Scientist: The target is the plasmid maintenance system killer protein from Bacteroidota: MIEKFKHKGLKLYWTKGDSSKIPSEMLVKVRLILDLLDNVEAVPQDFEPFKNLRIHPLKGDLKGFWSLDVTGNYRIVFKFEDKNAYEIDLIDTH

The starting antibody Fv, with each chain numbered sequentially, is: VH: QVQLVQSGAEVKKPGASVKVSCKASGYTSPDDFAHWVRQAPGQGLEWMGYIIPGMRLTKYNEKFKGKATMTSDTSASTAYMELSSLRSDDTAVYYCARITLFEPTMVYWGQGTTVTVSS VL: DIVMTQSPSTLSASVGDRVTITCKASQSISIVLAWYQQKPGKAPKLLISDASTLQSGVPSRFSGSGSGTEFTLTISSLQPDDFATYFCQQYLFTPYTFGQGTKLEIK

Predicted starting complex, target first:
């Protein structure tokens, strides 16, 4: 289940359908990733079929976060506990 | 080069059920979504829902909850849709379609399965 | 549910004509709109995704434009193979919804 967003644009998109803060070229993939996050029960196991999302844990300042590839430069990162996704953020890696 | 081959036409009486199959061949990915779309005679297209075979996760158009049940068999590369308690207004062509995270929408379609419900 | 309204419902035209089909969404769908062509007895065929992106193998006489709530499909010079029914579809939010269709007929 999606519990909480860090990124305001993702929150508007998920809760109100307001896509204005998300780059248009990634809207469909972002929505599909959010649908997956709302339905997964185990991480990383439930993402294993989605090899192109390249689920992996982050280190350093983002220790405790998981990362999913959106585009070459954009990632969705999140924490996962008790079947809930929280601190969900959209970050630019370059 | 994905091909979707659906099961053959069905003629059913009211109250019966039917299970339509959709087999994928060629290159496929576990992150593929199997969609079902219906088209009543002389009518437009109506999205029924999807299944993510690897997760057995389904999302239904609310209109078809309780009418349609979507399942999959990943070992056979086959998606299924069962319609229960058939009525004459369930008479339609039922399509399976496939979308991936890399293709924008329903690029690959099955040939359709005609379901006719009559007494 | 997002309602997709196409106009016209039926369009009569001659080979060589420029034709335009419009699709209106009941709320903004950004550019997340597809156009399909369907011939009798056949599955729909994807022509355009993301409002304007031409699918591989689709003739360049087809083009799409629009964003937000209003979208157009244009055929710049109608060919005999283009007589079919055309559907728009939004795929931003479930339930995904189609327009009611536009039947393009030979005059």
């Amino acid at each position: 289940m999606i519990e909480k967003f860090k990124h305001k644009g993702l929150k508007l998109y998920w809760t109100k359908g307001d896509s204005s803060k998300i780059p248009s070229e990634m809207l469909v993939k972002v929505r599909l990733i959010l649908d997956l996050l709302d339905n997964v029960e185990a991480v990383p196991q439930d993402f294993e079929p989605f090899k192109n999302l390249r689920i992996h844990p982050l280190k350093g300042d983002l220790k405790g976060f998981w990362s999913l590839d959106v585009t070459g430069n954009y990632r969705i990162v999140f924490k996962f506990e008790d079947k809930n996704a929280y601190e969900i953020d959209l970050i630019d890696t370059h | 080069q994905v091909q979707l081959v659906q099961s053959g036409a069905e003629v059913k009486k009211p109250g019966a059920s039917v299970k339509v199959s959709c087999k994928a061949s060629g290159y496929t990915s576990p992150d593929d979504f199997a969609h079902w779309v219906r088209q009543a005679p002389g009518q437009g297209l109506e999205w029924m829902g999807y299944i993510i075979p690897g997760m057995r996760l389904t999302k239904y158009n609310e209109k078809f909850k309780g009418k349609a049940t979507m399942t999959s068999d990943t070992s056979a590369s086959t998606a299924y849709m069962e319609l229960s308690s058939l009525r004459s207004d369930d008479t339609a062509v039922y399509y399976c379609a496939r979308i991936t995270l890399f293709e924008p929408t329903m690029v690959y379609w099955g040939q359709g399965t005609t379901v006719t419900v009559s007494s | 549910d997002i309602v997709m309204t196409q106009s016209p419902s039926t369009l009569s035209a001659s080979v060589g004509d420029r034709v335009t089909i419009t699709c209106k969404a009941s709320q903004s769908i950004s550019i997340v709109l597809a156009w399909y062509q369907q011939k009798p007895g056949k599955a729909p065929k994807l022509l355009i995704s993301d409002a304007s992106t031409l699918q591989s193998g689709v003739p360049s006489r087809f083009s799409g434009s629009g964003s937000g709530t209003e979208f157009t499909l244009t055929i710049s010079s109608l060919q005999p193979d283009d007589f079919a029914t055309y559907f728009c579809q939004q795929y931003l939010f479930t339930p995904y919804t189609f327009g009611q269709g536009t039947k393009l007929e030979i005059k």

Colleague: All the structures and binding effects here are computed predictions, not measurements.

Scientist: What is your best estimate for F to E at heavy position 102: does it strengthen, weaken or preserve binding?

Colleague: It strengthens binding, by this estimate, and becomes the working design. Heavy F102 rests against target N52, whereas the glutamate forms a salt bridge with target K29. Pairing with that positive charge seems worth more than the ring's contact.

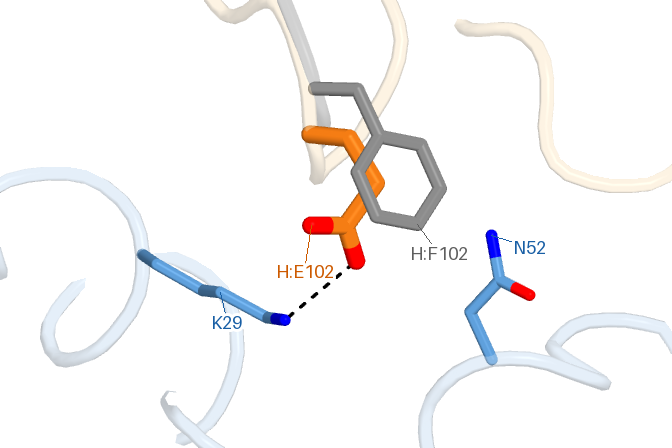
F to E at heavy position 102 near target K29 and N52, with the old side chain gray, the new one orange and target residues blue. Dashes in these pictures mark polar contacts in a single prediction; the text follows the consensus of the predictions, so the two can differ.

Scientist: What is the expected outcome of I to L at heavy position 52?

Colleague: Likely improved binding, so the change is kept. Both side chains lie against target F50, but with leucine, nearby heavy M55 gains contact with target L36 and V40. Moving the side chain's branch point may help the loop settle onto this hydrophobic patch.

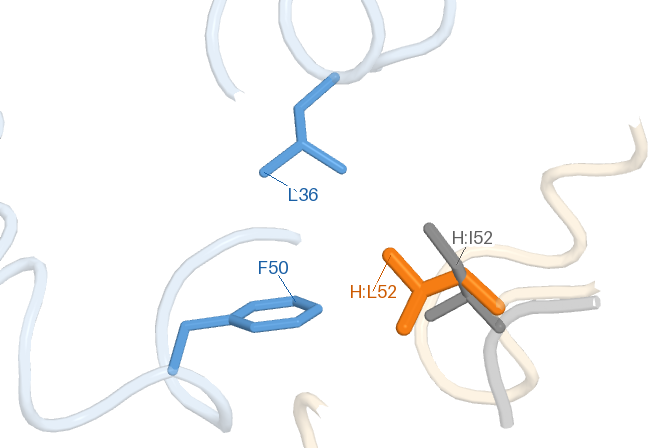
I to L at heavy position 52, with target L36 and F50.

Scientist: Is M to Y at heavy position 55 affinity-enhancing, affinity-reducing or neutral?

Colleague: Affinity-reducing, in the prediction. The methionine touches target L36, V40 and F50 and has a backbone hydrogen bond to N39. Tyrosine keeps F50 but trades the rest for contact with target D46 and P49 and a hydrogen bond to the D46 backbone. A flexible chain probably fits here better than a rigid ring.

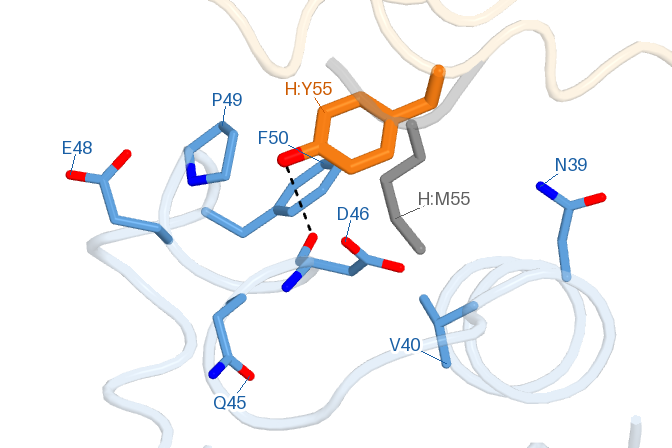
M to Y at heavy position 55, with target N39, V40, D46, P49 and F50.

Scientist: Would binding suffer with L to R at heavy position 57, P to Q at heavy 104 and Y to F at light 96?

Colleague: Yes, it is predicted to suffer badly. In the working design, heavy L57 meets target N39, heavy P104 meets target V28, and light Y96 grazes target L32. The candidate cannot be placed reliably on the target, and no single change can be blamed.

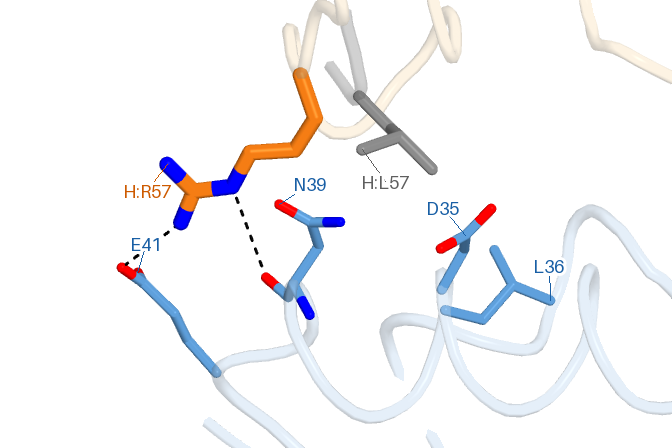
L to R at heavy position 57, with target D35, L36, N39 and E41.

Scientist: I need something at least as good as the working design. Does L to H at heavy position 57, with I to V at light 31 and Y to K at light 96, clear that bar?

Colleague: No, it is expected to fall far short. It replaces the leucine against target N39 and two light-chain residues that only brush target S24 and L32. Its modelled position is too uncertain for contacts to explain the loss.

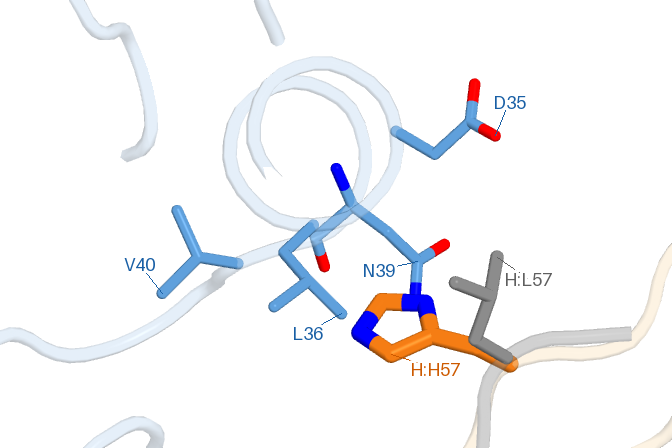
L to H at heavy position 57, laid onto the working design's pose, with target D35, L36, N39 and V40.

Scientist: Would you estimate that Y to W at heavy position 50 strengthens, weakens or preserves binding?

Colleague: Weakens, by this estimate. The tyrosine donates a hydrogen bond to target D35, which tryptophan hardly reaches. Heavy F33 also loses target L32, and heavy M55 exchanges target L36 and V40 for D46, suggesting that the larger ring disturbs its neighbours.

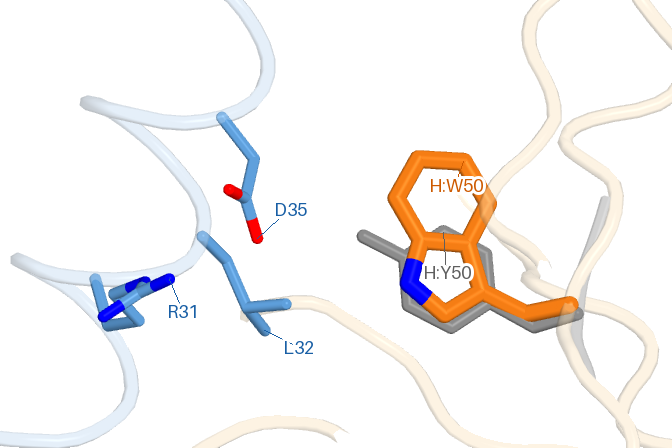
Y to W at heavy position 50, with target R31, L32 and D35.

Scientist: How should P to Y at heavy position 104 compare with the working design?

Colleague: Binding is likely much impaired. The proline sits against target V28, and the candidate has no dependable bound arrangement. Tyrosine may be too bulky, or the loop may need proline's rigidity.

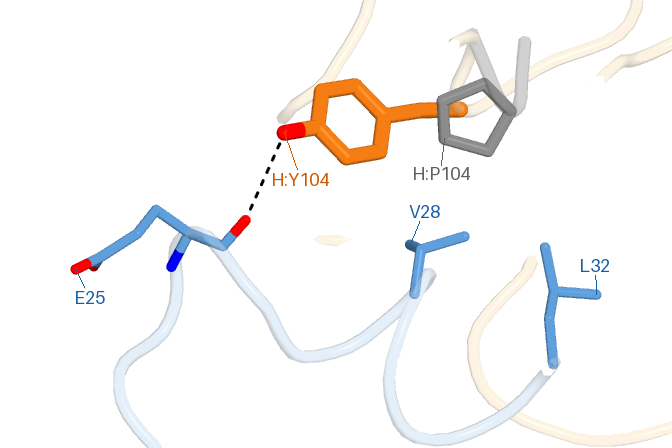
P to Y at heavy position 104, with target E25, V28 and L32.

Scientist: How would you categorise E to T at heavy position 102?

Colleague: As affinity-reducing, by prediction. The salt bridge to target K29 disappears, and the short, neutral threonine only skims target N52. That supports a role for the negative charge.

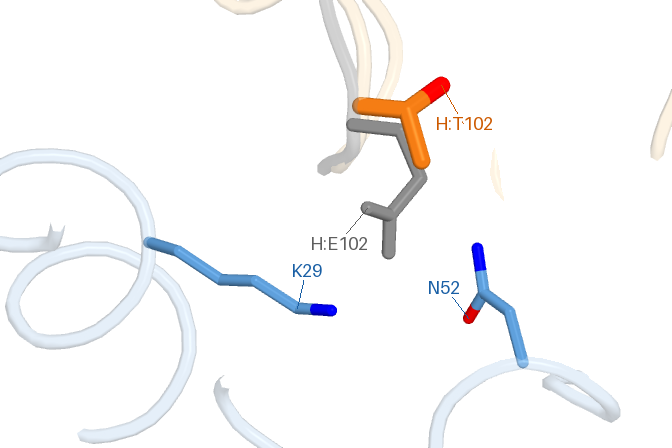
E to T at heavy position 102, with target K29 and N52.

Scientist: Would Y to L at heavy position 50 hurt binding?

Colleague: No, it is predicted to hold steady, though the working design keeps tyrosine. Leucine gives up the hydrogen bond to target D35 and makes no consistent contact. The bond therefore looks dispensable, which points to bulk as tryptophan's problem.

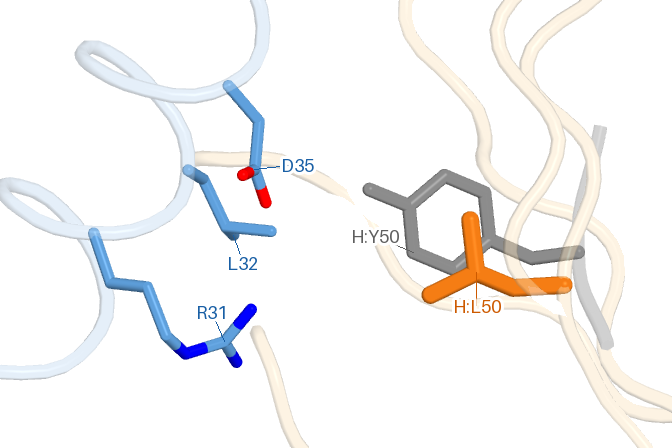
Y to L at heavy position 50, with target R31, L32 and D35.

Scientist: Does a candidate with K to N at heavy position 59, L to Y at light 92 and F to Q at light 93 at least match the working design?

Colleague: No, its predicted binding falls far short. Heavy K59 has a salt bridge to target D35, despite the like charge of R31 nearby. Light L92 contacts target Y13 and L27, and light F93 contacts target Y13 and G17. Losing the charge or altering the hydrophobic contacts could matter, but the candidate's placement is unreliable and the effects cannot be separated.

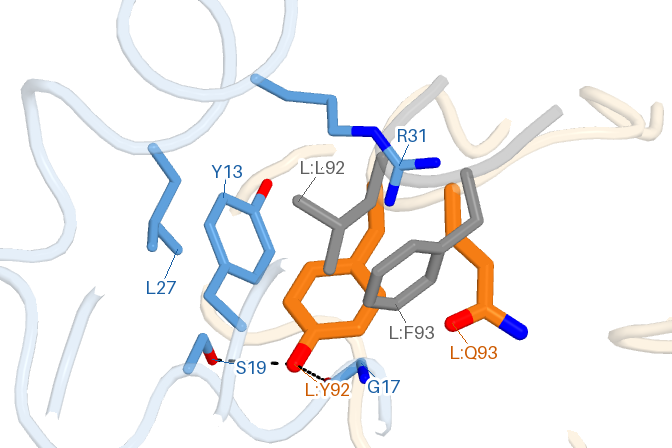
L to Y at light position 92 and F to Q at light 93, with target Y13, G17, S19, L27 and R31.

Scientist: What is your estimate for F to L at light position 93 alone?

Colleague: It greatly strengthens predicted binding and is carried forward. Leucine keeps target G17 and lets go of Y13. Elsewhere, light I31 gains target S24, and heavy M55 gains target D46 and F47. The smaller hydrophobic side chain may let the whole antibody seat better.

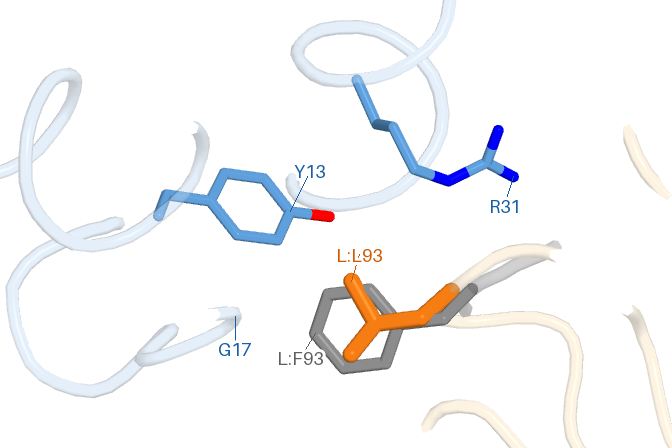
F to L at light position 93, with target Y13, G17 and R31.

Scientist: What do you expect from F to V at heavy position 33?

Colleague: Likely much poorer binding. The phenylalanine lies against target L32, while valine makes no stable contact, and light Y91 loses its backbone hydrogen bond to target R31. Valine is probably too small to fill the ring's space.

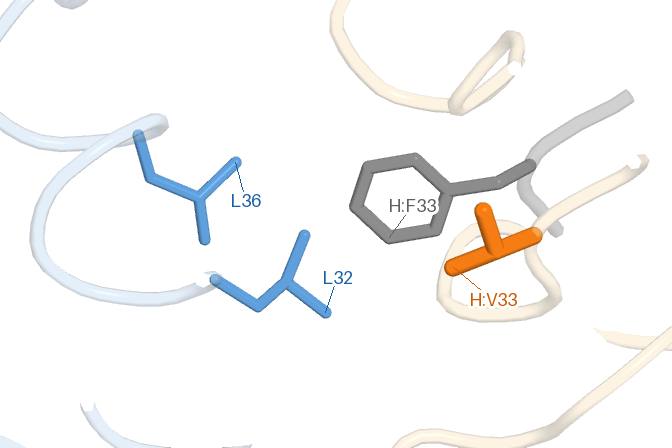
F to V at heavy position 33, with target L32 and L36.

Scientist: Which category fits L to D at light position 93?

Colleague: Strongly affinity-reducing, as modelled. Aspartate swaps the contact with target G17 for a salt bridge with R31, while heavy E102 loses target N52 and light I31 loses target S24. The charge pair apparently cannot repay the lost packing and the cost of stripping water from a carboxylate.

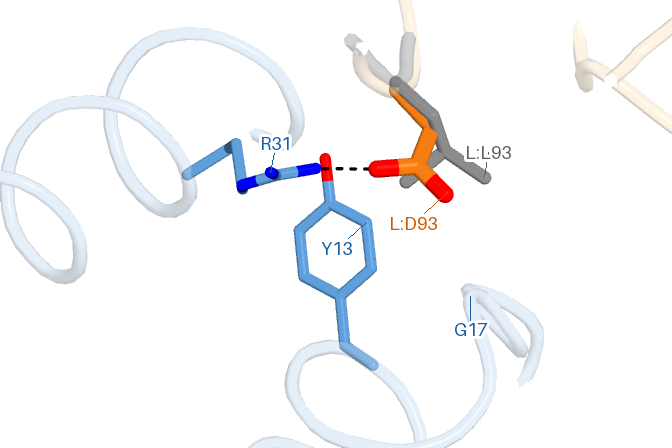
L to D at light position 93, with target Y13, G17 and R31.

Scientist: If the heavy chain had M to R at position 55, I to L at 99 and L to Q at 101, would binding suffer?

Colleague: Yes, severely, according to the prediction. Heavy M55 spans target L36, V40, D46, F47 and F50, heavy L101 covers target L32, F50 and L53, and heavy I99 grazes target L32. Polar replacements plausibly suit this largely oily surface poorly, but there is no trustworthy structure to show it, and no change is isolated.

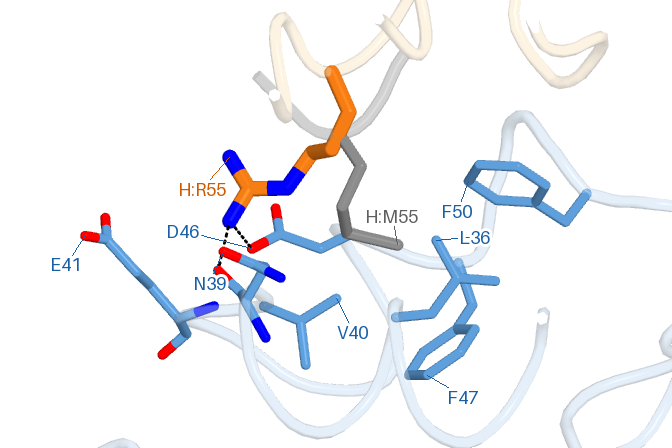
M to R at heavy position 55, with target L36, V40, D46, F47 and F50.

Scientist: Does E to Y at heavy position 102 meet the bar set by the working design?

Colleague: No, it is predicted to fall short. Tyrosine keeps contact with target N52 and adds a hydrogen bond to it, but forfeits the salt bridge to K29. Again, the charge pair seems more valuable here.

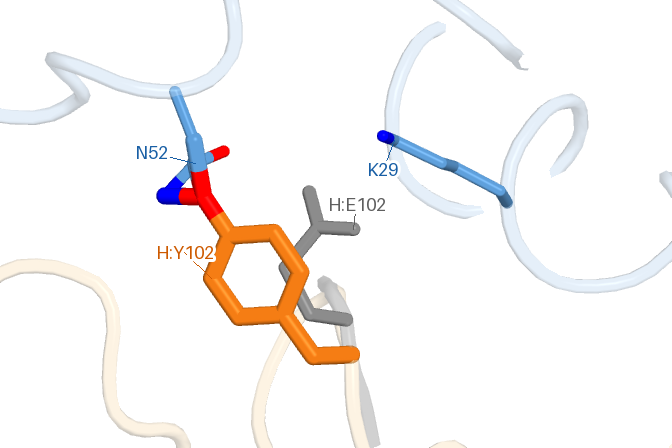
E to Y at heavy position 102, with target K29 and N52.

Scientist: Does P to N at heavy position 104 strengthen, weaken or preserve binding?

Colleague: Weakens, by this estimate. Asparagine retains only a trace of proline's contact with target V28, and light V32 loses its own contact there. A compact, nonpolar ring seems a better partner for that target valine.

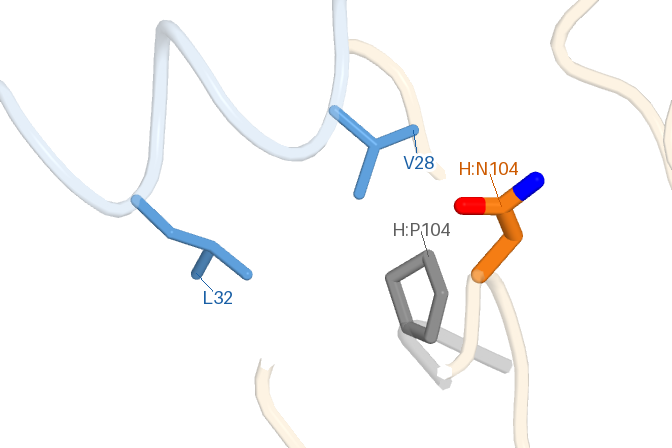
P to N at heavy position 104, with target V28 and L32.

Scientist: What is the expected outcome of F to Y at position 33, G to A at 54 and L to M at 57, all heavy?

Colleague: Likely improved binding, and all three are kept. Heavy A54 presses against target P49 and F50, where glycine only brushes F50. Heavy M57 retains leucine's contacts with target D35 and N39. Heavy Y33 touches target L32 more lightly than phenylalanine and grazes L36. Meanwhile, heavy Y50 loses its hydrogen bond to target D35, and heavy M55 loses target F47. This candidate alone cannot show which change helps.

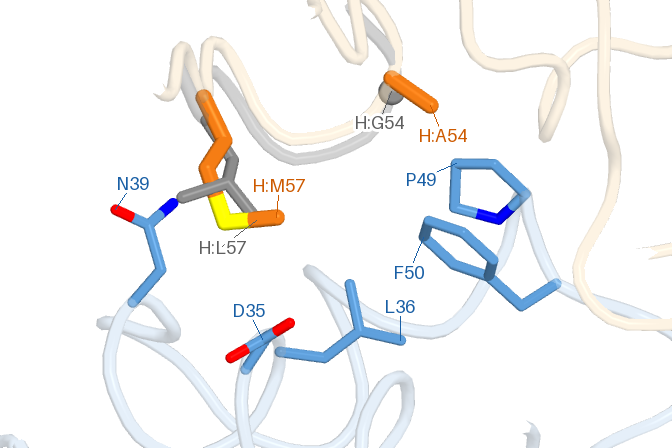
L to M at heavy position 57 and G to A at heavy 54, with target D35, L36, N39, P49 and F50.

Scientist: How would you categorise A back to G at heavy position 54?

Colleague: Affinity-neutral, in the prediction, so alanine stays. Contact with target P49 and F50 fades, while heavy M55 regains target F47. The methyl group seems optional, suggesting that the preceding gain comes from heavy Y33, heavy M57 or both, though their contacts do not explain how.

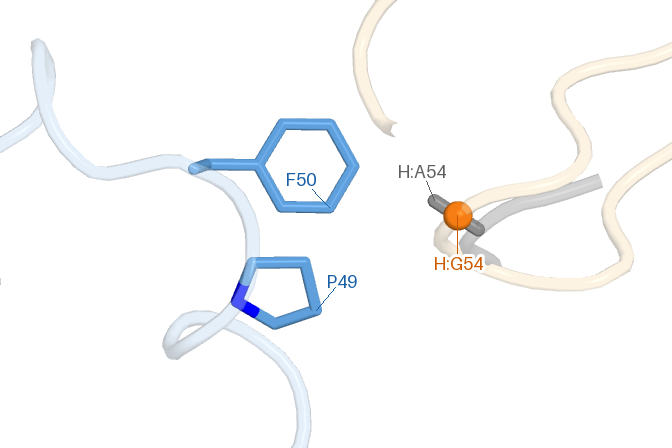
A to G at heavy position 54, with target P49 and F50.

Scientist: Which design ranks best overall?

Colleague: The one with heavy Y33, L52, A54, M57 and E102 plus light L93. It has a confidently modelled interface and is predicted to bind far better than the start: VH: QVQLVQSGAEVKKPGASVKVSCKASGYTSPDDYAHWVRQAPGQGLEWMGYILPAMRMTKYNEKFKGKATMTSDTSASTAYMELSSLRSDDTAVYYCARITLEEPTMVYWGQGTTVTVSS VL: DIVMTQSPSTLSASVGDRVTITCKASQSISIVLAWYQQKPGKAPKLLISDASTLQSGVPSRFSGSGSGTEFTLTISSLQPDDFATYFCQQYLLTPYTFGQGTKLEIK

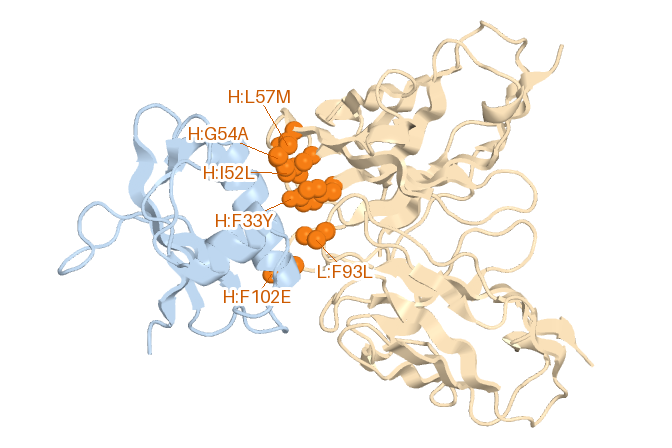
The whole final complex, with the target pale blue, the binder pale orange and side chains that differ from the start as orange spheres.

Scientist: So what does this target want from a binder?

Colleague: The predictions favor aliphatic side chains over the hydrophobic surface around target L32, L36, F50 and L53, supplied by heavy L52, M55 and L101. Heavy P104 and light V32 cover target V28, while light L92 meets target Y13 and L27. At light 93, beside target G17, leucine is preferred to phenylalanine.

Among polar contacts, they favor glutamate at heavy 102 opposite target K29. Heavy K59 pairs with target D35, and light Y91, L92 and Y96 hydrogen-bond to target R31, though no candidate isolates their contributions.

They argue against tryptophan at heavy 50, tyrosine at heavy 55, shrinking the aromatic residue at heavy 33 and replacing the proline at heavy 104. They also disfavor aspartate at light 93, even though it makes a salt bridge.